How does a nanobody grip a surface that is both oily and charged? The site on this target, an anti-sigma factor antagonist from Bacteroidaceae, is largely helical and sets nonpolar residues beside arginine and lysine. A binder has to cover the former without stranding the latter away from water.

The target sequence: MEIKIENTGDRIVVSLIGRLDTITVGELEQQVLPLLKAGTDMLFDCNGLEYISSSGLRLILLAHKKLSASEGRLALSNVAPSIKSIFDMTGFTSLLNFE

The starting nanobody: QVQLQESGGGLVMTGGSLRLSCAVSGRISGIFLLAWFRQAPGKEREFVSGMIVFIDRTYSADSVKDRFTISRDKTKNTVYLQMNSLKPEDTAVYYCAALLIDDDDSYLLFEENLYWGQGTQVTVSS

Structure prediction before any mutation:
């Protein structure tokens, strides 16, 4: 899995490339957690995201909770249809922000 | 590996309230999501309200967001749906659902981990 982090001044863009699973989630967590400060606007760019496991989902949901509770925001973009259907079936489209 | 049984449905007047219950048994420790869905005649099943267990976070579809509340009693292993300000459009069979997600499986099919109750009828009359 490849992770690219870019601060555009207005928001932090985290590009996810490959698989977000039990093997790779620890790497993403280590890079993202220090960035989850109060007021942070974070975007997960999923254009290269091929797969997400339960551990990946847990990390996304924890990041969402932390940012939402601290006047920040987490959004996701470019989510592939196969991954988006998981969010649709769980109703997570009513919880998470998609752009 | 998880069994779900709904109760509390019935006939209610527009503007009224109902509380649905869902008894949860079996492999409870693995539950990722507890949710309510509904299906009206001739329509597809749709999401109503859910609870992400490990972060204790609830969420609801926009259509019911200010009227329905999901909750849980951990000591009784029971999930509730409090439905207020009911409308005829809320008439449907309501299903309790649980999503059990295990660890790492590259081919984990979402449907194999989603468990459904048998449903309870809610009818809202004008």
């Amino acid at each position: 899995m490849e992770i690219k982090i870019e601060n555009t001044g207005d928001r932090i863009v985290v590009s996810l490339i490959g698989r977000l699973d039990t093997i790779t989630v620890g790497e993403l967590e280590q890079q993202v957690l220090p960035l989850l400060k109060a007021g942070t606007d974070m975007l997960f760019d999923c254009n290269g995201l091929e797969y997400i496991s339960s551990s990946g989902l847990r990390l996304i949901l924890l990041a969402h909770k932390k940012l939402s509770a601290s006047e920040g925001r987490l959004a996701l973009s470019n989510v592939a249809p196969s991954i988006k259907s998981i969010f649709d079936m769980t109703g997570f489209t009513s919880l998470l922000n998609f752009e | 590996q998880v069994q779900l049984q709904e109760s509390g449905g019935g006939l209610v007047m527009t503007g009224g309230s109902l509380r649905l219950s869902c008894a949860v048994s079996g492999r409870i420790s693995g539950i990722f999501l507890l949710a309510w869905f509904r299906q009206a005649p001739g329509k597809e099943r749709e999401f109503v309200s859910g609870m992400i267990v490990f972060i204790d976070r609830t969420y609801s579809a926009d259509s019911v967001k200010d009227r329905f509340t999901i909750s849980r009693d951990k000591t009784k292993n029971t999930v509730y749906l409090q439905m207020n300000s009911l409308k005829p459009e809320d008439t449907a069979v309501y299903y309790c659902a649980a999503l059990l997600i295990d660890d790492d499986d590259s081919y984990l099919l979402f449907e194999e981990n989603l468990y459904w109750g048998q449903g309870t009828q809610v009818t809202v009359s004008s």

Residues are numbered sequentially along each chain, with no antibody numbering scheme. All structures here are computed, and every outcome comes from comparing predicted interfaces, with nothing measured. Each mutant is made from the running best, initially the starting nanobody, and judged against it.

Q: Does F54H, in the binder's CDR2, sacrifice binding strength?

A: Yes, predicted strength falls sharply. F54 lies against R58, L61 and L62 on a target helix, whereas the histidine mutant has no reliable modelled placement. A smaller, more polar ring is presumably a poor cover for leucines.

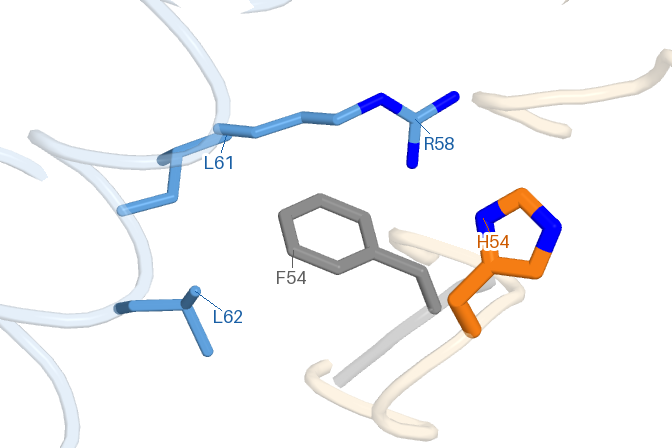
F54H laid onto the earlier pose beside target R58, L61 and L62, with the old side chain gray, the new one orange and target residues blue. Only one of the repeated predictions is pictured each time, with dashes for its possible hydrogen bonds; some don't hold up in repeat predictions, and the text doesn't count them.

Q: What is Y59T, also in CDR2, likely to do to binding?

A: Likely diminish it greatly. The binder's Y59 hydrogen-bonds to the backbone of target T90 and rests on G91, F92 and L95. The mutant finds no dependable pose, perhaps because threonine's hydroxyl sits on too short a side chain to do the same work.

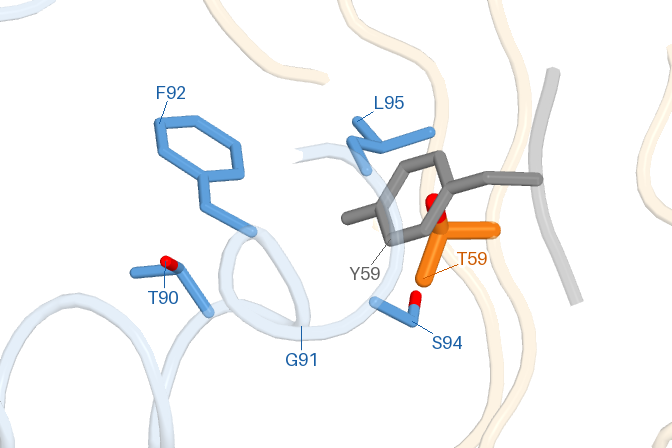
Y59T with target T90, G91, F92, S94 and L95.

Q: Would the Y59M mutant be a stronger or a weaker candidate for binding the target?

A: Much weaker, the prediction suggests. Methionine is longer than threonine and suits nonpolar neighbours such as target F92 and L95, yet the pose is again uncertain. It offers neither a flat ring nor a hydroxyl for the T90 backbone.

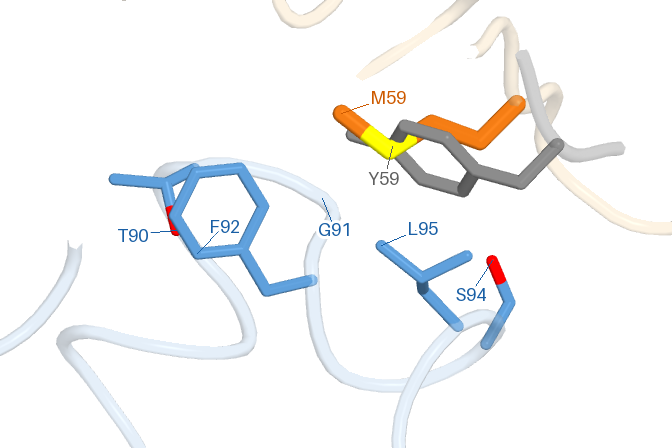
Y59M with target T90, G91, F92, S94 and L95.

Q: Does F54S cost binding strength?

A: Yes, the predicted cost is large. Serine has almost no nonpolar surface to replace the ring against target R58, L61 and L62, which may be why the complex no longer settles into a trustworthy arrangement.

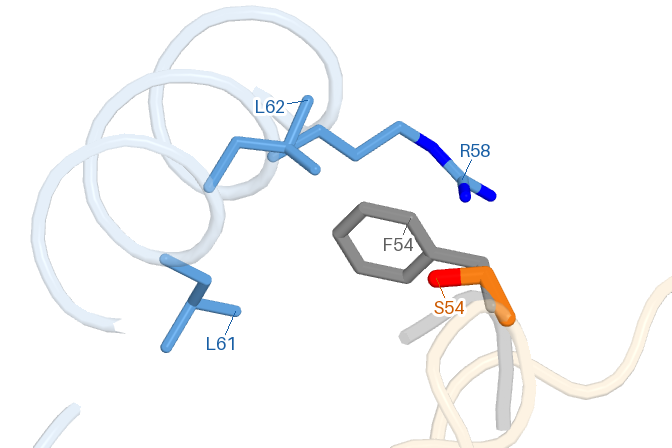
F54S laid onto the earlier pose, with target R58, L61 and L62.

Q: What should we expect I101W, in CDR3, to do to binding?

A: Likely nothing much. The binder's I101 touches target S54, and tryptophan keeps that contact while reaching R58. Elsewhere, binder D105 gains hydrogen bonds to the side chain and backbone of target T22. The added contacts bring no clear predicted benefit, so I101 stays.

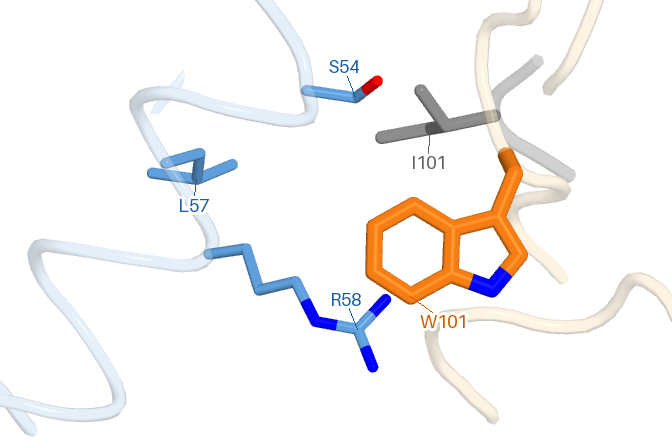
I101W with target S54, L57 and R58.

Q: Would I52F, in the binder's CDR2, make a stronger or a weaker candidate?

A: Far weaker, by the prediction. The isoleucine fits against target L61 and F92, and with phenylalanine the binder cannot be placed with any assurance. Both are hydrophobic, so shape is the likelier problem: a rigid ring may crowd this spot.

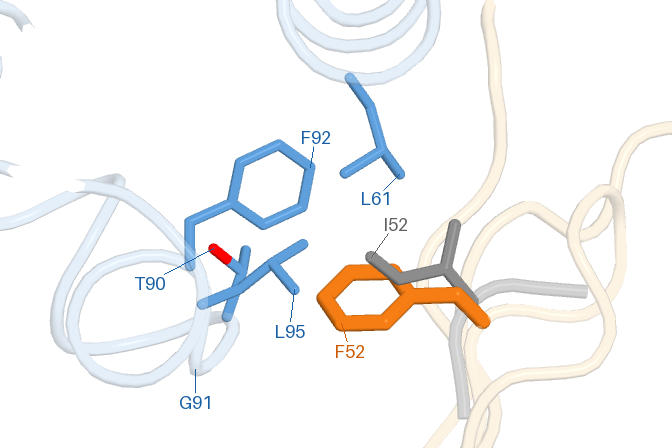
I52F with target L61, T90, G91, F92 and L95.

Q: Does Y59S give up binding strength?

A: Yes, a great deal of predicted strength, and the pose becomes unreliable. Serine keeps a hydroxyl but lacks the ring that covers target G91, F92 and L95. Taken with threonine and methionine, this suggests the site needs tyrosine's ring, its far-reaching hydroxyl, or both.

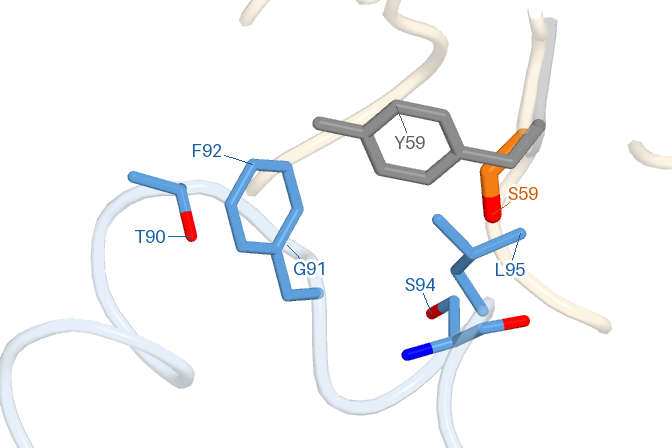
Y59S laid onto the earlier pose, with target T90, G91, F92, S94 and L95.

Q: What is F54L likely to do to binding?

A: Likely diminish it severely. Leucine is nonpolar, yet no convincing pose emerges to replace phenylalanine's hold on target R58, L61 and L62. Since histidine and serine also fare badly, the position seems to need a broad, flat and nonpolar face all at once.

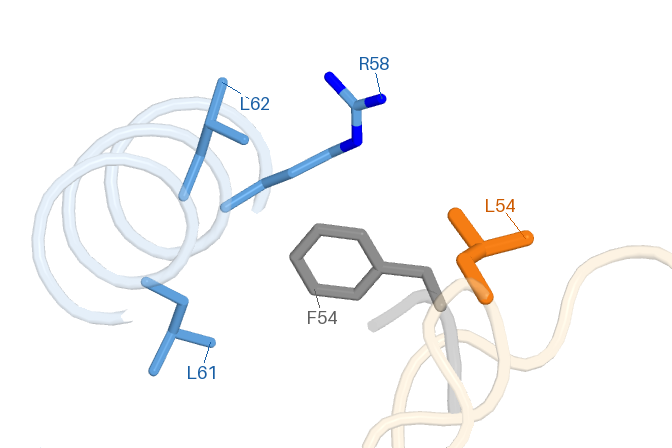
F54L with target R58, L61 and L62.

Q: Would R57L, in the binder's CDR2, be a stronger or a weaker candidate?

A: Much stronger, the prediction suggests. Arginine and leucine both touch target L95, and binder F54 even loses its contact with L62, so the contacts alone do not explain the gain. Plausibly leucine is a better nonpolar partner for L95, and removing a positive charge near target K65 helps too. R57L is carried forward as the running best.

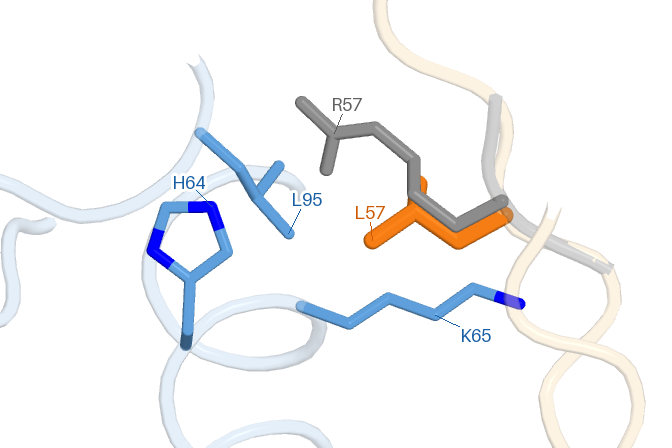
R57L with target H64, K65 and L95.

Q: Does L99S, in CDR3, sacrifice binding strength?

A: Yes, the predicted loss is large. The binder's L99 only grazes target T90, and serine makes no lasting contact, while binder I101 comes away from target S54. That is little to lose for such a drop, so the leucine may matter by supporting the binder's own loops. We keep L99.

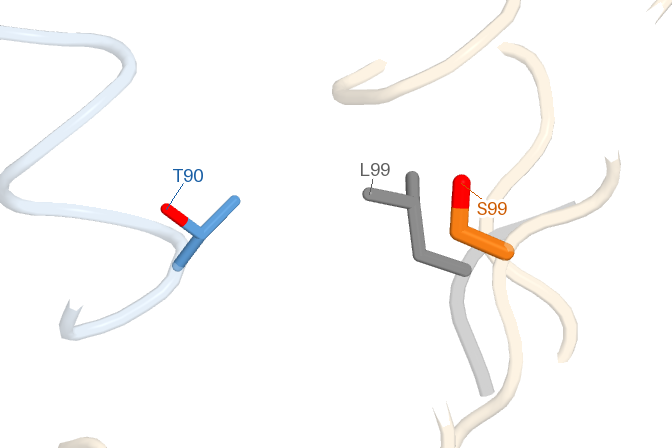
L99S with target T90.

Q: What is F110V, also in CDR3, likely to do to binding?

A: Likely enhance it. In the running best, F110 lies against target I86 and T90; valine keeps both and also engages M89. A compact, branched side chain may nestle more easily against this helix than a ring does. F110V joins R57L in the running best.

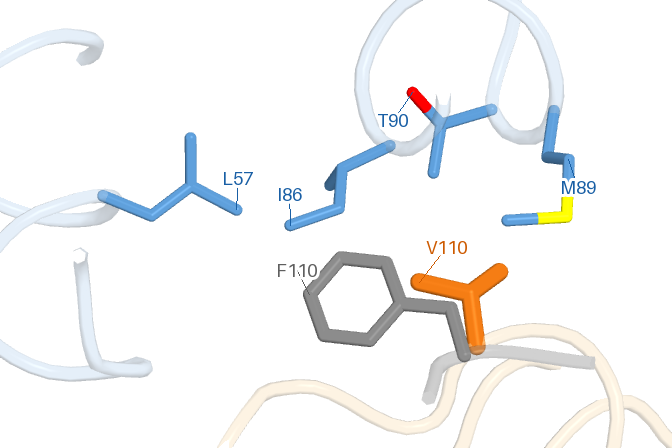
F110V with target L57, I86, M89 and T90.

Q: Would D56Y, in CDR2, make a stronger or a weaker candidate?

A: Neither; it is predicted to be about equivalent. Aspartate and tyrosine each merely brush target K65. The position seems too peripheral for either charge or ring to count, and D56 stays.

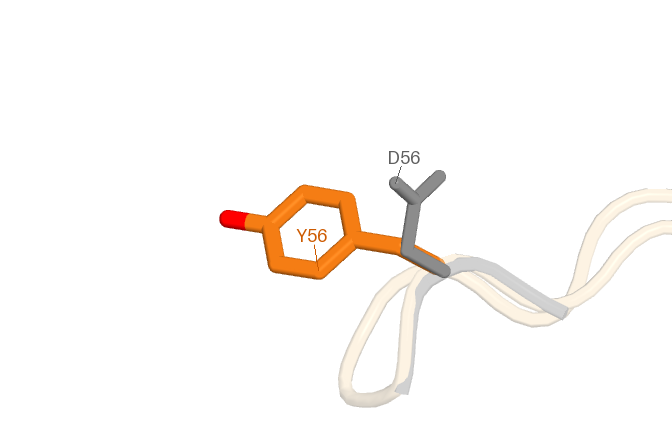
D56Y, with no target residue near enough to draw.

Q: Does Y107E, in CDR3, cost binding strength?

A: No, predicted strength is roughly preserved. The binder's Y107 leans on target Y51 and forms a backbone hydrogen bond with it, whereas glutamate keeps only a glancing contact. Binder L108 gains contact with target I52, so a small shift of the loop may compensate. The mutation is not kept.

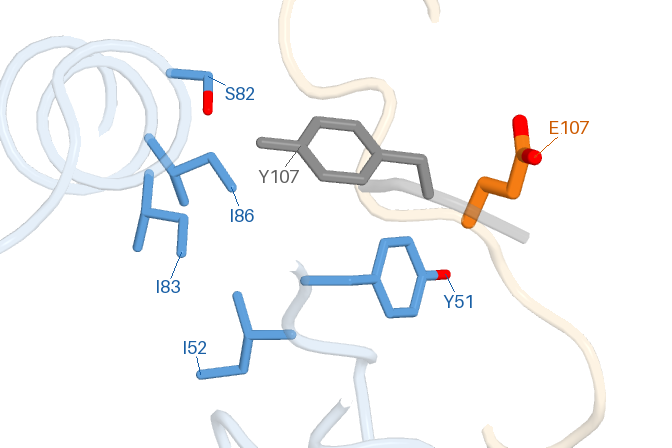
Y107E with target Y51, I52, S82, I83 and I86.

Q: What can we expect F32Y, in CDR1, to do to binding?

A: Likely diminish it. The binder's F32 sits among target L57, R58, L61 and F92. Tyrosine adds hydrogen bonds to the backbone of target S54 and R58 but loses F92, and binder D105 loses a hydrogen bond to T22. Accommodating the hydroxyl may draw the ring off its nonpolar seat, so F32 stays.

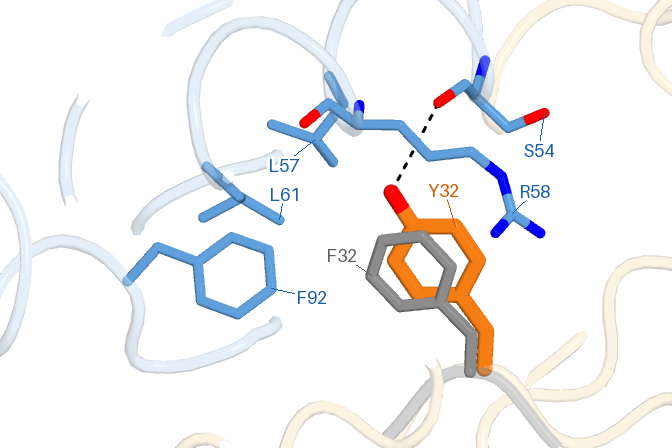
F32Y with target S54, L57, R58, L61 and F92.

Q: Would D102Y, in CDR3, be a stronger or a weaker candidate?

A: Neither, as far as the prediction can tell. The aspartate just skims target S54, and tyrosine has no consistent partner, although binder D104 gains a backbone hydrogen bond to target S53. This side chain probably faces mostly solvent, and we keep D102.

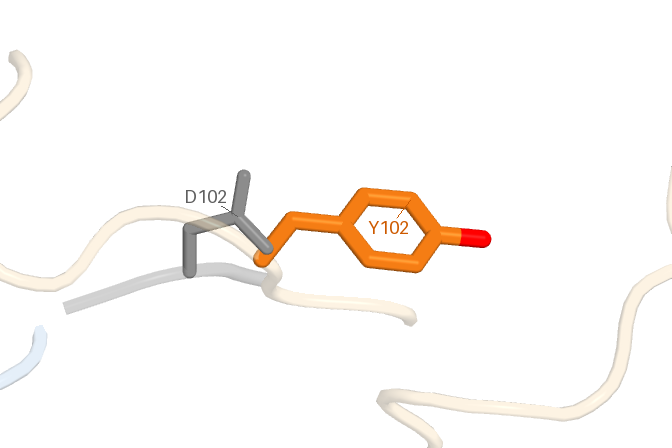
D102Y, with no target residue near enough to draw.

Q: Does L33R, in CDR1, sacrifice binding strength?

A: Yes, predicted strength drops steeply. The binder's L33 rests on target T90, while arginine hydrogen-bonds to that residue's backbone and touches F92. Binder Y59 loses its own bond to the T90 backbone and its contact with G91, and fresh contacts from Y59 to target S94 and from L99 to F92 do not make up for it. Arginine appears to displace the tyrosine while bringing charge into a nonpolar area. L33 stays.

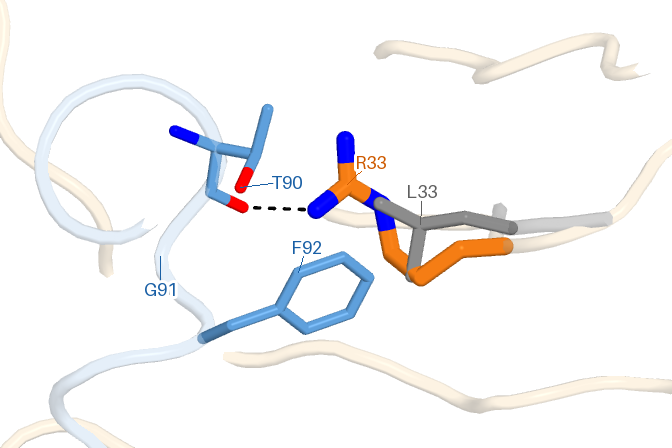
L33R with target T90, G91 and F92.

The best design overall carries R57L and F110V. It is predicted to bind far better than the starting nanobody, and its interface is modelled with confidence.

Its sequence: QVQLQESGGGLVMTGGSLRLSCAVSGRISGIFLLAWFRQAPGKEREFVSGMIVFIDLTYSADSVKDRFTISRDKTKNTVYLQMNSLKPEDTAVYYCAALLIDDDDSYLLVEENLYWGQGTQVTVSS

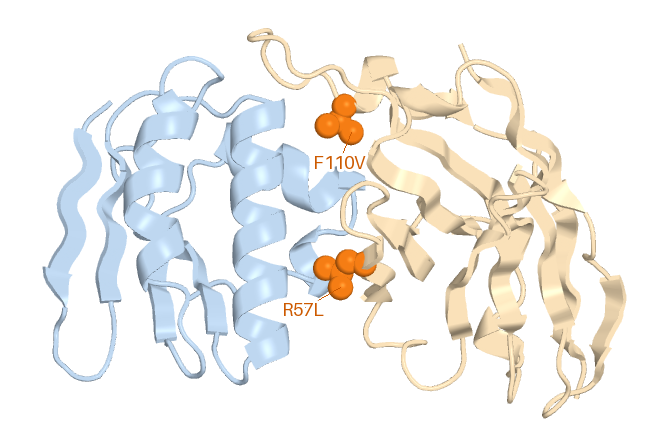
The whole final complex, with the target pale blue, the binder pale orange and the side chains that differ from the start as orange spheres.

So what does this target want? The predictions favor a closely fitted nonpolar cover for target L61, F92 and L95. On the binder, that means phenylalanine at 32 and 54, isoleucine at 52, leucine at 33 and 57, and tyrosine at 59, with its hydrogen bond to the T90 backbone intact. They also favor a compact valine at 110 against target I86, M89 and T90, and leucine at 99, perhaps as internal support.

Polar contacts border this core in the final model, though no mutation tests them directly: binder D103 forms a salt bridge with target R58, D105 hydrogen-bonds to T22, and the I55 backbone bonds to K65. Binder positions 56, 101, 102 and 107 tolerate the substitutions tried, without clear gain.

The predictions disfavor arginine at binder positions 33 and 57, a larger ring in place of isoleucine at 52, and smaller side chains at 54, 59 or 99. They also warn against adding hydrogen bonds, as at 32 and 33, when the price is the existing fit of the core.